The target is a DUF7054 domain-containing protein from Arachis: MGGSVSSPGGSLKKSECGVGPTKMLLKVTVENSLGAIQVLMRPEDTVADLIKAVLSIYAYEKRRPPLKDTPPHSYDLHYSPFTLQSLNPNDKLKNLGSRNFFLCSRPPTF

The starting antibody Fv, numbered sequentially along each chain, is: VH: EVQLVESGGGLVQPGGSLRLSCAASEFTFSKYAMSWVRQAPGKGLEWVSVIIGRDRTNYADSVKGRFTISRDNSKNTLYLQMNSLRAEDTGVYYCARMGGREGDYWGQGTLVTVSS VL: DIQMTQSPSSLSASVGDRVTITCQASQDIFDNLNWYQQKPGKAPKLLIFDANNLQTGVPSRFSASGSGTDFTFTISSLQPEDIATYYCHQYGSFPWTFGQGTRLEIK

This is the structural model for those sequences.
Amino acid sequence: MGGSVSSPGGSLKKSECGVGPTKMLLKVTVENSLGAIQVLMRPEDTVADLIKAVLSIYAYEKRRPPLKDTPPHSYDLHYSPFTLQSLNPNDKLKNLGSRNFFLCSRPPTF
Amino acid sequence: EVQLVESGGGLVQPGGSLRLSCAASEFTFSKYAMSWVRQAPGKGLEWVSVIIGRDRTNYADSVKGRFTISRDNSKNTLYLQMNSLRAEDTGVYYCARMGGREGDYWGQGTLVTVSS
Amino acid sequence: DIQMTQSPSSLSASVGDRVTITCQASQDIFDNLNWYQQKPGKAPKLLIFDANNLQTGVPSRFSASGSGTDFTFTISSLQPEDIATYYCHQYGSFPWTFGQGTRLEIK
């Protein structure tokens, strides 16, 4: 796999398949904020789990601008800011093929 | 192939208004963020604005409050309404579908000249 | 706002030379950076996306690296058709910003 899917530290010994050894380091850029949020997640966690974790870290670190309403369902995760297609909240992180994401407010439903 | 064609540029006096249009074809317009990028004569590129989806917008500080980006997905058309124009708004305005993985497309540009 | 500072502002090199352009972000933008080429009288063209990915159809002599705040763009063997102005562009935070550009000429 390319560098985008590699684990930190490169020296990890792999165990038997299905007993995955460690967490994934992900970086998420929150729309309208400075700097990425780095978060450790399990490969089996979902997109929804990641959104919740990022919002929690954002609030805990008192990132600017403050988010007024932070329920996970108010946000979508994207691979990039250039397309409106968001990731499925139920997809597992191990299957996404990226370690870098954007967190954006969900567009109004019409 | 993706095509973006700007129109509506021209000569306008300071304080005036102008509306730029960008006709898009050969892609599903409603699925993409769309940007305006300008370039003053002999100068670098300056991102002006983006519209994401129906109405999520962001602007460069230099144009905030004076310019309004909008789109009509039924007509595959992007707009830039420019009010209270200043001499420093002079330049070529590009319509762009900025991107990476799926490619990046720009129009030919339309010239806006703000002069007495 | 994130300022993008390119170095050098202009550069003159010979055909076959290795050319390196750097871009520094005033704050961490991770890999949210693209590199553009603009030839005189033309719209910009994307060469490198997401800091280090070569766009389809772009010659392999172009490459880039970096993450966070420090980014490097390289032409491994300069060709006459590479005369252009090169820009970095960050999309990690609004407002999106370009570097001031690097004008590349052939000696």

All structures and effects here are computed rather than measured, so real binding may differ.

What happens when heavy N58H and light N32D enter the starting design together?

Prediction: The pair is strongly beneficial and becomes the reference, the design that new mutations build on and are compared with. Heavy N58 has no stable partner, whereas histidine hydrogen-bonds to target E31. Light D32 keeps the asparagine's hydrogen bond to target T29, and its negative charge adds a salt bridge to target K27. Either mutation, or both, could account for the gain.

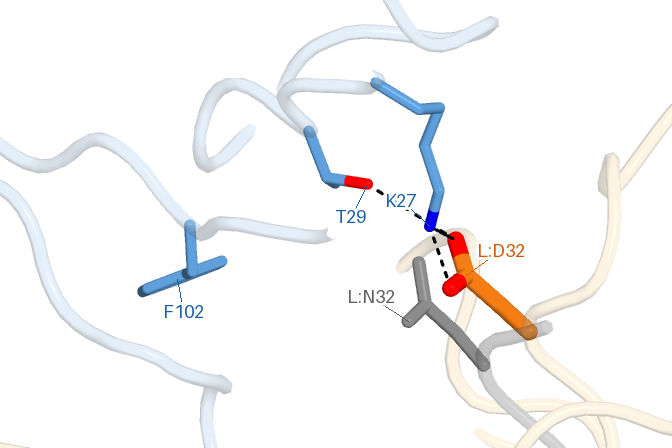
Light N32D beside target K27, T29 and F102, with the old side chain gray, the new one orange and target residues blue. Here and below, any dashes link polar atoms that lie close in one sampled model; some don't hold up in repeat predictions, and the text doesn't count them.

How does the reference respond to light D32Y with light Y91I?

Prediction: This candidate is strongly deleterious and has no reliable bound arrangement. Tyrosine at light 32 lacks the charge that pairs with target K27, while isoleucine at light 91 removes a ring resting on target P81 and F82. Both losses may matter.

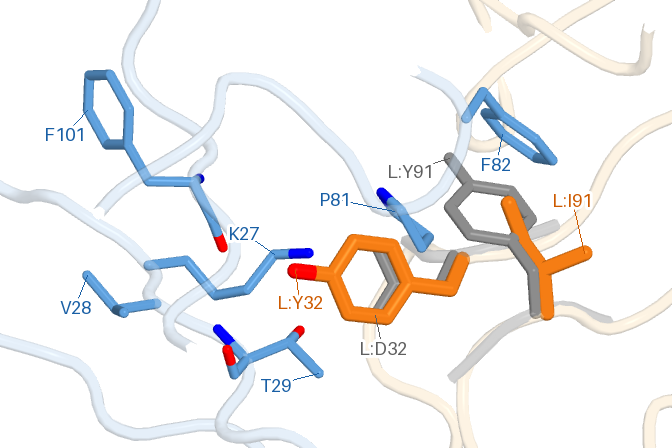
Light D32Y and Y91I overlaid on the reference pose, near target K27, T29, P81 and F82.

What about heavy H58S, in CDR-H2?

Prediction: Serine is highly deleterious, leaving the antibody's placement uncertain. It is probably too short to reach target E31 as histidine does, which suggests that this contact matters.

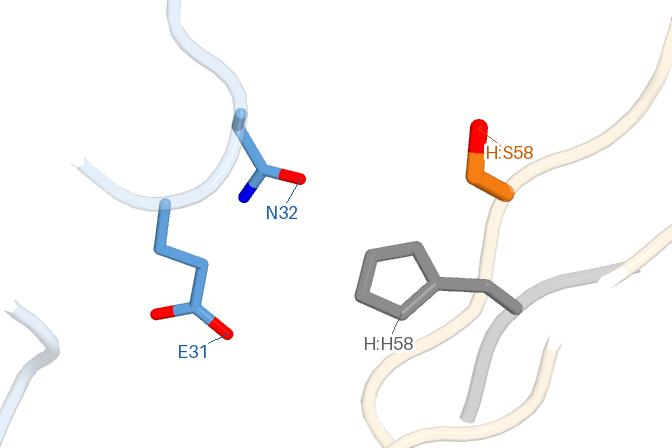
Heavy H58S near target E31 and N32.

What does heavy G99N do in CDR-H3?

Prediction: The effect is strongly deleterious. Glycine only grazes target F82, and with asparagine no convincing complex forms. The loop may lack room for a side chain, or need a backbone shape that favors glycine.

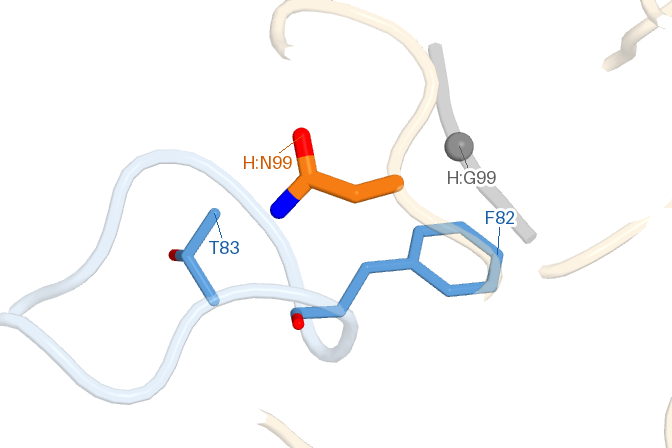
Heavy G99N beside target F82 and T83.

How do heavy H58Y and light G92W fare together?

Prediction: They are highly deleterious, with no dependable binding geometry. Tyrosine replaces the histidine bonded to target E31, and tryptophan adds bulk where a CDR-L3 glycine skims target T29 and S33. A lost bond and crowding are both plausible causes.

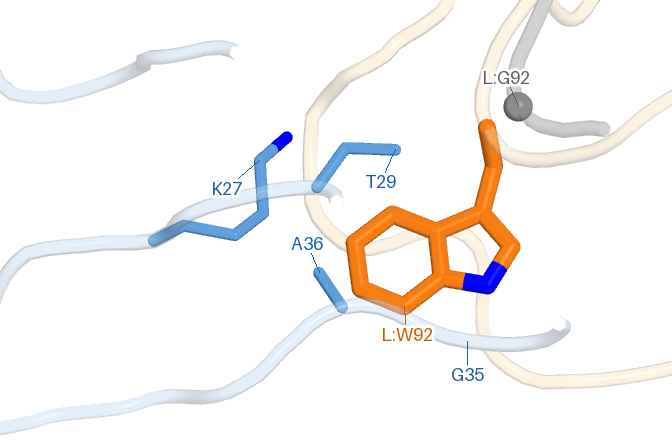
Light G92W near target K27, T29, G35 and A36.

What if heavy G99S is paired with light G92K?

Prediction: The combination is strongly deleterious, and its docking is unresolved. Both glycines lie close to the target, heavy G99 by F82 and light G92 by T29 and S33. Side chains may fit poorly at either site.

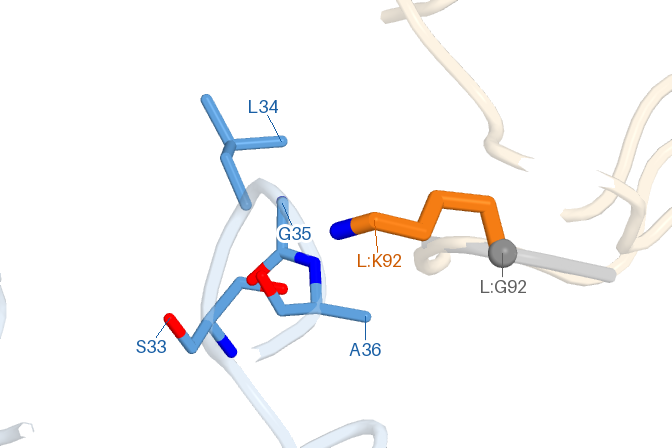
Light G92K overlaid on the reference pose, beside target S33, L34, G35 and A36.

Does heavy R54W, in CDR-H2, change the picture?

Prediction: It is neutral, so the reference keeps arginine. That arginine has no lasting contact here, while tryptophan lies against target P107, P108 and F110. Light F30 meanwhile loses contact with target G35. Extra packing does not necessarily make a better design.

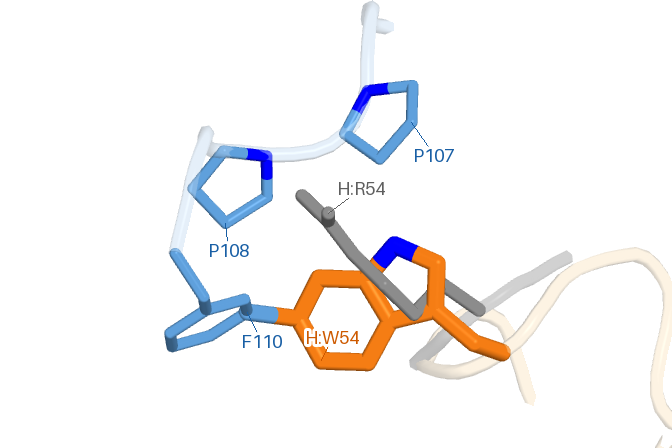
Heavy R54W with target P107, P108 and F110.

What comes of heavy G99I plus light Q27Y?

Prediction: This pairing is highly deleterious and cannot be placed reliably on the target. Light Q27, in CDR-L1, only brushes target L34. Branched isoleucine near target F82 is a natural suspect given the heavy G99N result, although the tyrosine may contribute.

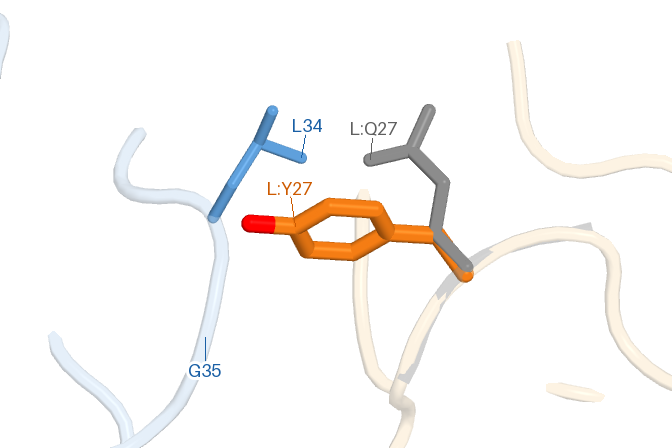
Light Q27Y overlaid on the reference pose, near target L34 and G35.

How does heavy A33Y play out in CDR-H1?

Prediction: The mutation is strongly deleterious. Alanine sits against target F82, and their backbones share a hydrogen bond. Tyrosine yields no trustworthy complex, probably because its ring prevents such a close approach.

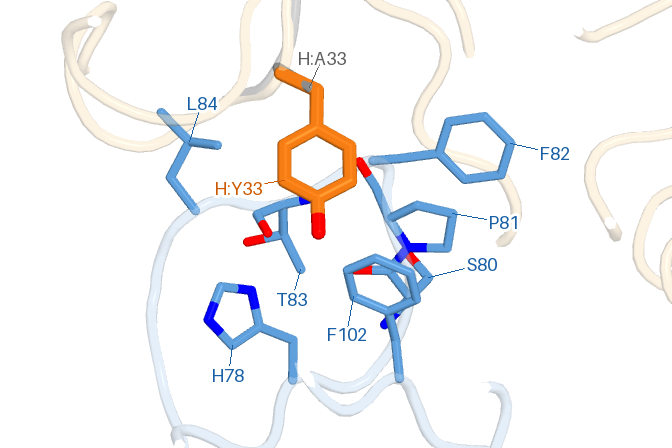
Heavy A33Y overlaid on the reference pose, among target H78, P81, F82, L84 and F102.

What is the effect of heavy G53F, in CDR-H2?

Prediction: Phenylalanine is beneficial and joins the reference. Where glycine hardly reaches target L84, the ring covers target D76, H78, L84 and C104, plausibly filling unused space. Its neighbors adjust too: heavy I52 meets target E31, heavy R54 settles against target R106, and heavy R56 leaves target C104.

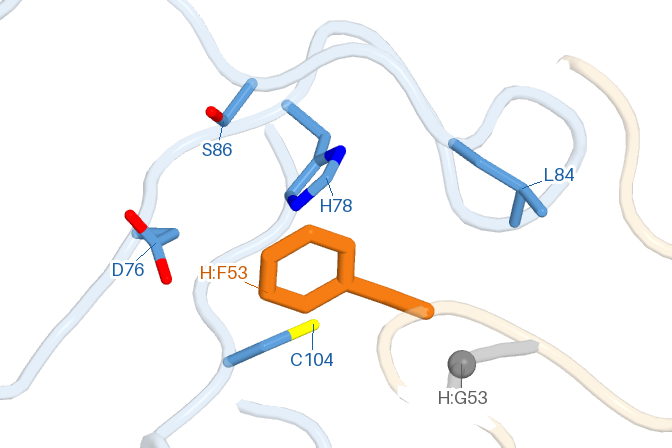
Heavy G53F among target D76, H78, L84 and C104.

And heavy F53L at the same site?

Prediction: Leucine is strongly deleterious. It touches target H78 and P107 but gives up D76, L84 and C104, and heavy I52 loses its contact with target E31. A branched side chain may suit this surface less well than a flat ring, though both are hydrophobic.

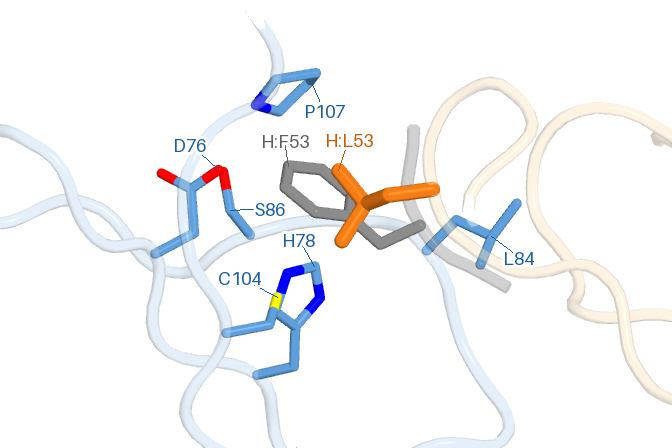
Heavy F53L with target D76, H78, L84, C104 and P107.

Next door, what does heavy R54G do?

Prediction: The change is beneficial and is carried forward. In the current reference, arginine forms a salt bridge with target D76 but also lies against target P107 and positively charged R106. Glycine just grazes target P107, which heavy F53 now contacts. Relief of charge repulsion, perhaps with better seating of the ring, appears to outweigh the lost salt bridge.

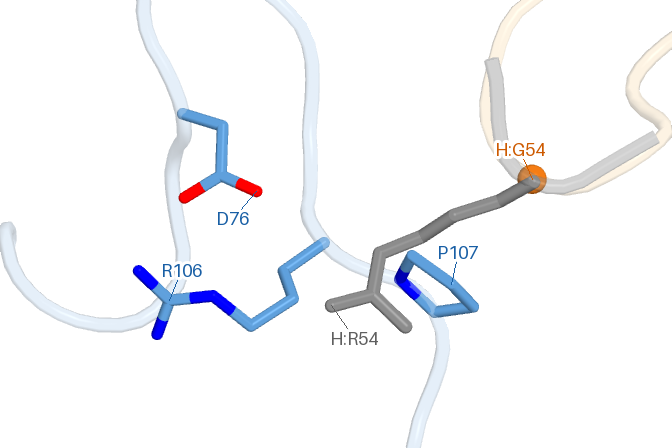
Heavy R54G beside target D76, R106 and P107.

What follows from heavy D104S, in CDR-H3?

Prediction: This candidate is neutral and is not kept. Neither aspartate nor serine consistently touches the target, which fits the lack of effect.

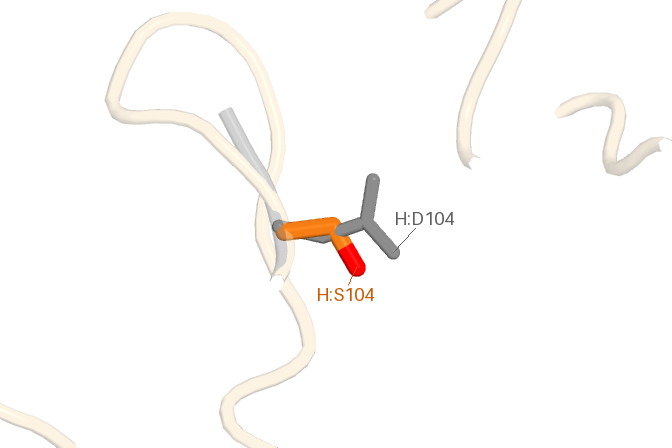
Heavy D104S, with no target residue close enough to be drawn.

How does heavy F53A compare with the reference?

Prediction: Alanine is neutral, and phenylalanine stays. Of the ring's contacts, only target L84 remains. Heavy R56 regains target C104, while light Y91 loses target P81. The contacts do not explain why alanine is tolerated when leucine is so costly, although alanine is tested with glycine at heavy 54 and leucine with arginine.

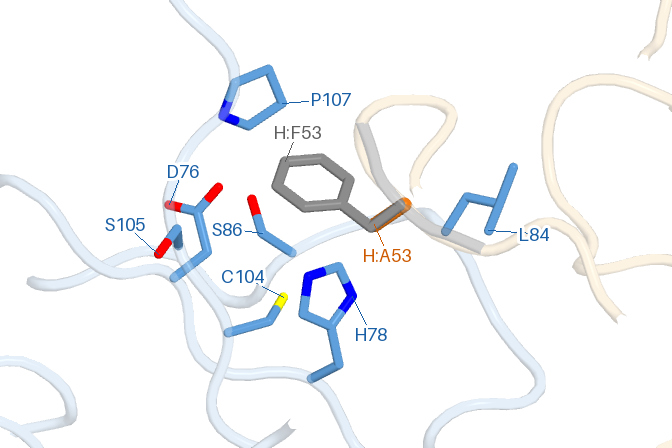
Heavy F53A among target D76, H78, L84, C104 and P107.

What happens with heavy M98W and light F30I?

Prediction: Together they are highly deleterious, and no clear binding mode emerges. Heavy M98 presses on target F82, where tryptophan may be too large. Light F30 spreads across target K27, A36 and Q38, which isoleucine may cover poorly. The two effects cannot be separated.

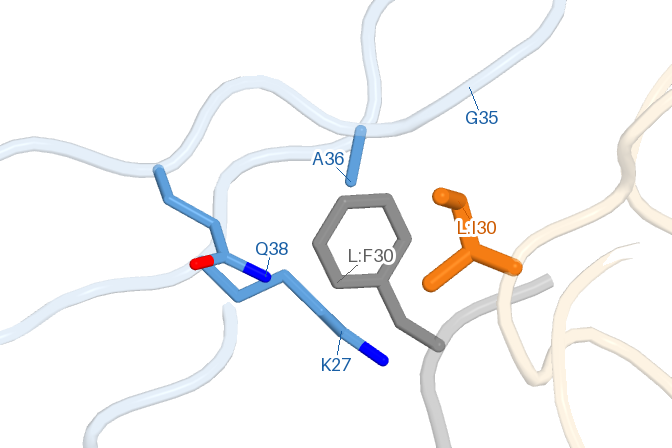
Light F30I near target K27, G35, A36 and Q38.

What do heavy F53Y and heavy T57A do in combination?

Prediction: The pair is beneficial and becomes the reference. Tyrosine preserves the phenylalanine's packing and adds a hydrogen bond to target D76, while heavy R56 gains contact with target S105. Heavy 57 has no steady partner before or after. The new hydroxyl is the likelier explanation, but it is not tested alone.

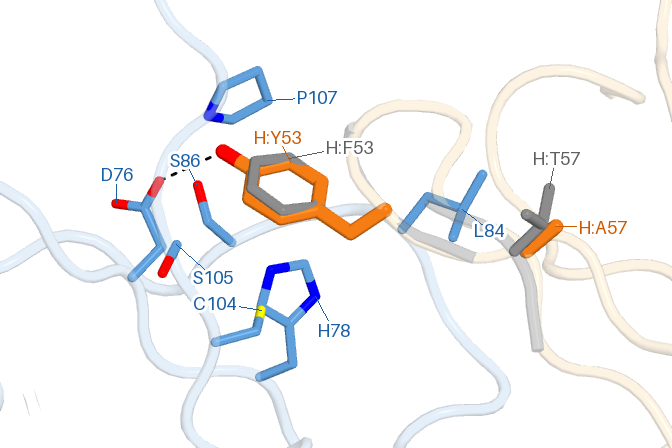
Heavy F53Y and T57A with target D76, H78, L84, C104, S105 and P107.

The best design overall carries heavy G53Y, R54G, T57A and N58H plus light N32D. It is predicted to be far better than the start and has a confidently modelled interface: VH: EVQLVESGGGLVQPGGSLRLSCAASEFTFSKYAMSWVRQAPGKGLEWVSVIIYGDRAHYADSVKGRFTISRDNSKNTLYLQMNSLRAEDTGVYYCARMGGREGDYWGQGTLVTVSS VL: DIQMTQSPSSLSASVGDRVTITCQASQDIFDDLNWYQQKPGKAPKLLIFDANNLQTGVPSRFSASGSGTDFTFTISSLQPEDIATYYCHQYGSFPWTFGQGTRLEIK

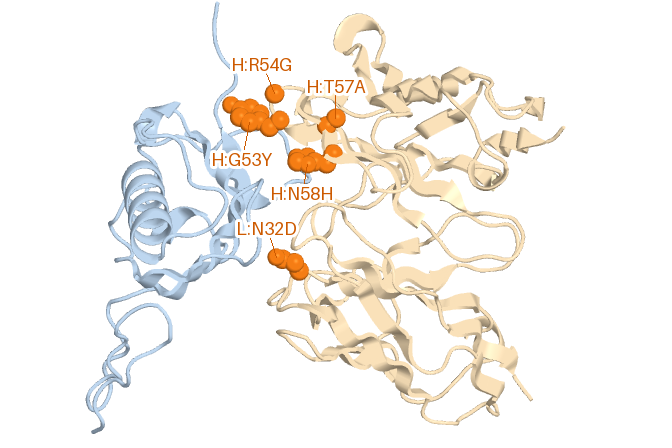
The final complex, with the target pale blue, the binder pale orange and side chains that differ from the start as orange spheres.

The predictions favor a binder that fits closely around the target loop from P81 to L84. Heavy A33 and M98 and the aromatic light Y91 and W96 surround target F82, while heavy K31 and A33 bond to the loop's backbone. Polar partners flank this core: acidic light D31 and D32 for target K27, and heavy H58 and basic R56 for target E31. At heavy 53, the favored design lays a tyrosine over target H78, L84 and C104 and bonds it to target D76, although alanine's tolerance suggests a ring is not essential.

The predictions argue against bulk at heavy 33, replacing heavy G99, serine at heavy 58, and a positive charge at heavy 54 when it sits next to target R106. Leucine at heavy 53 is also disfavored, at least beside heavy R54. Light F30, D32, Y91 and G92 and heavy M98 look safest left alone, though that evidence comes only from paired mutations.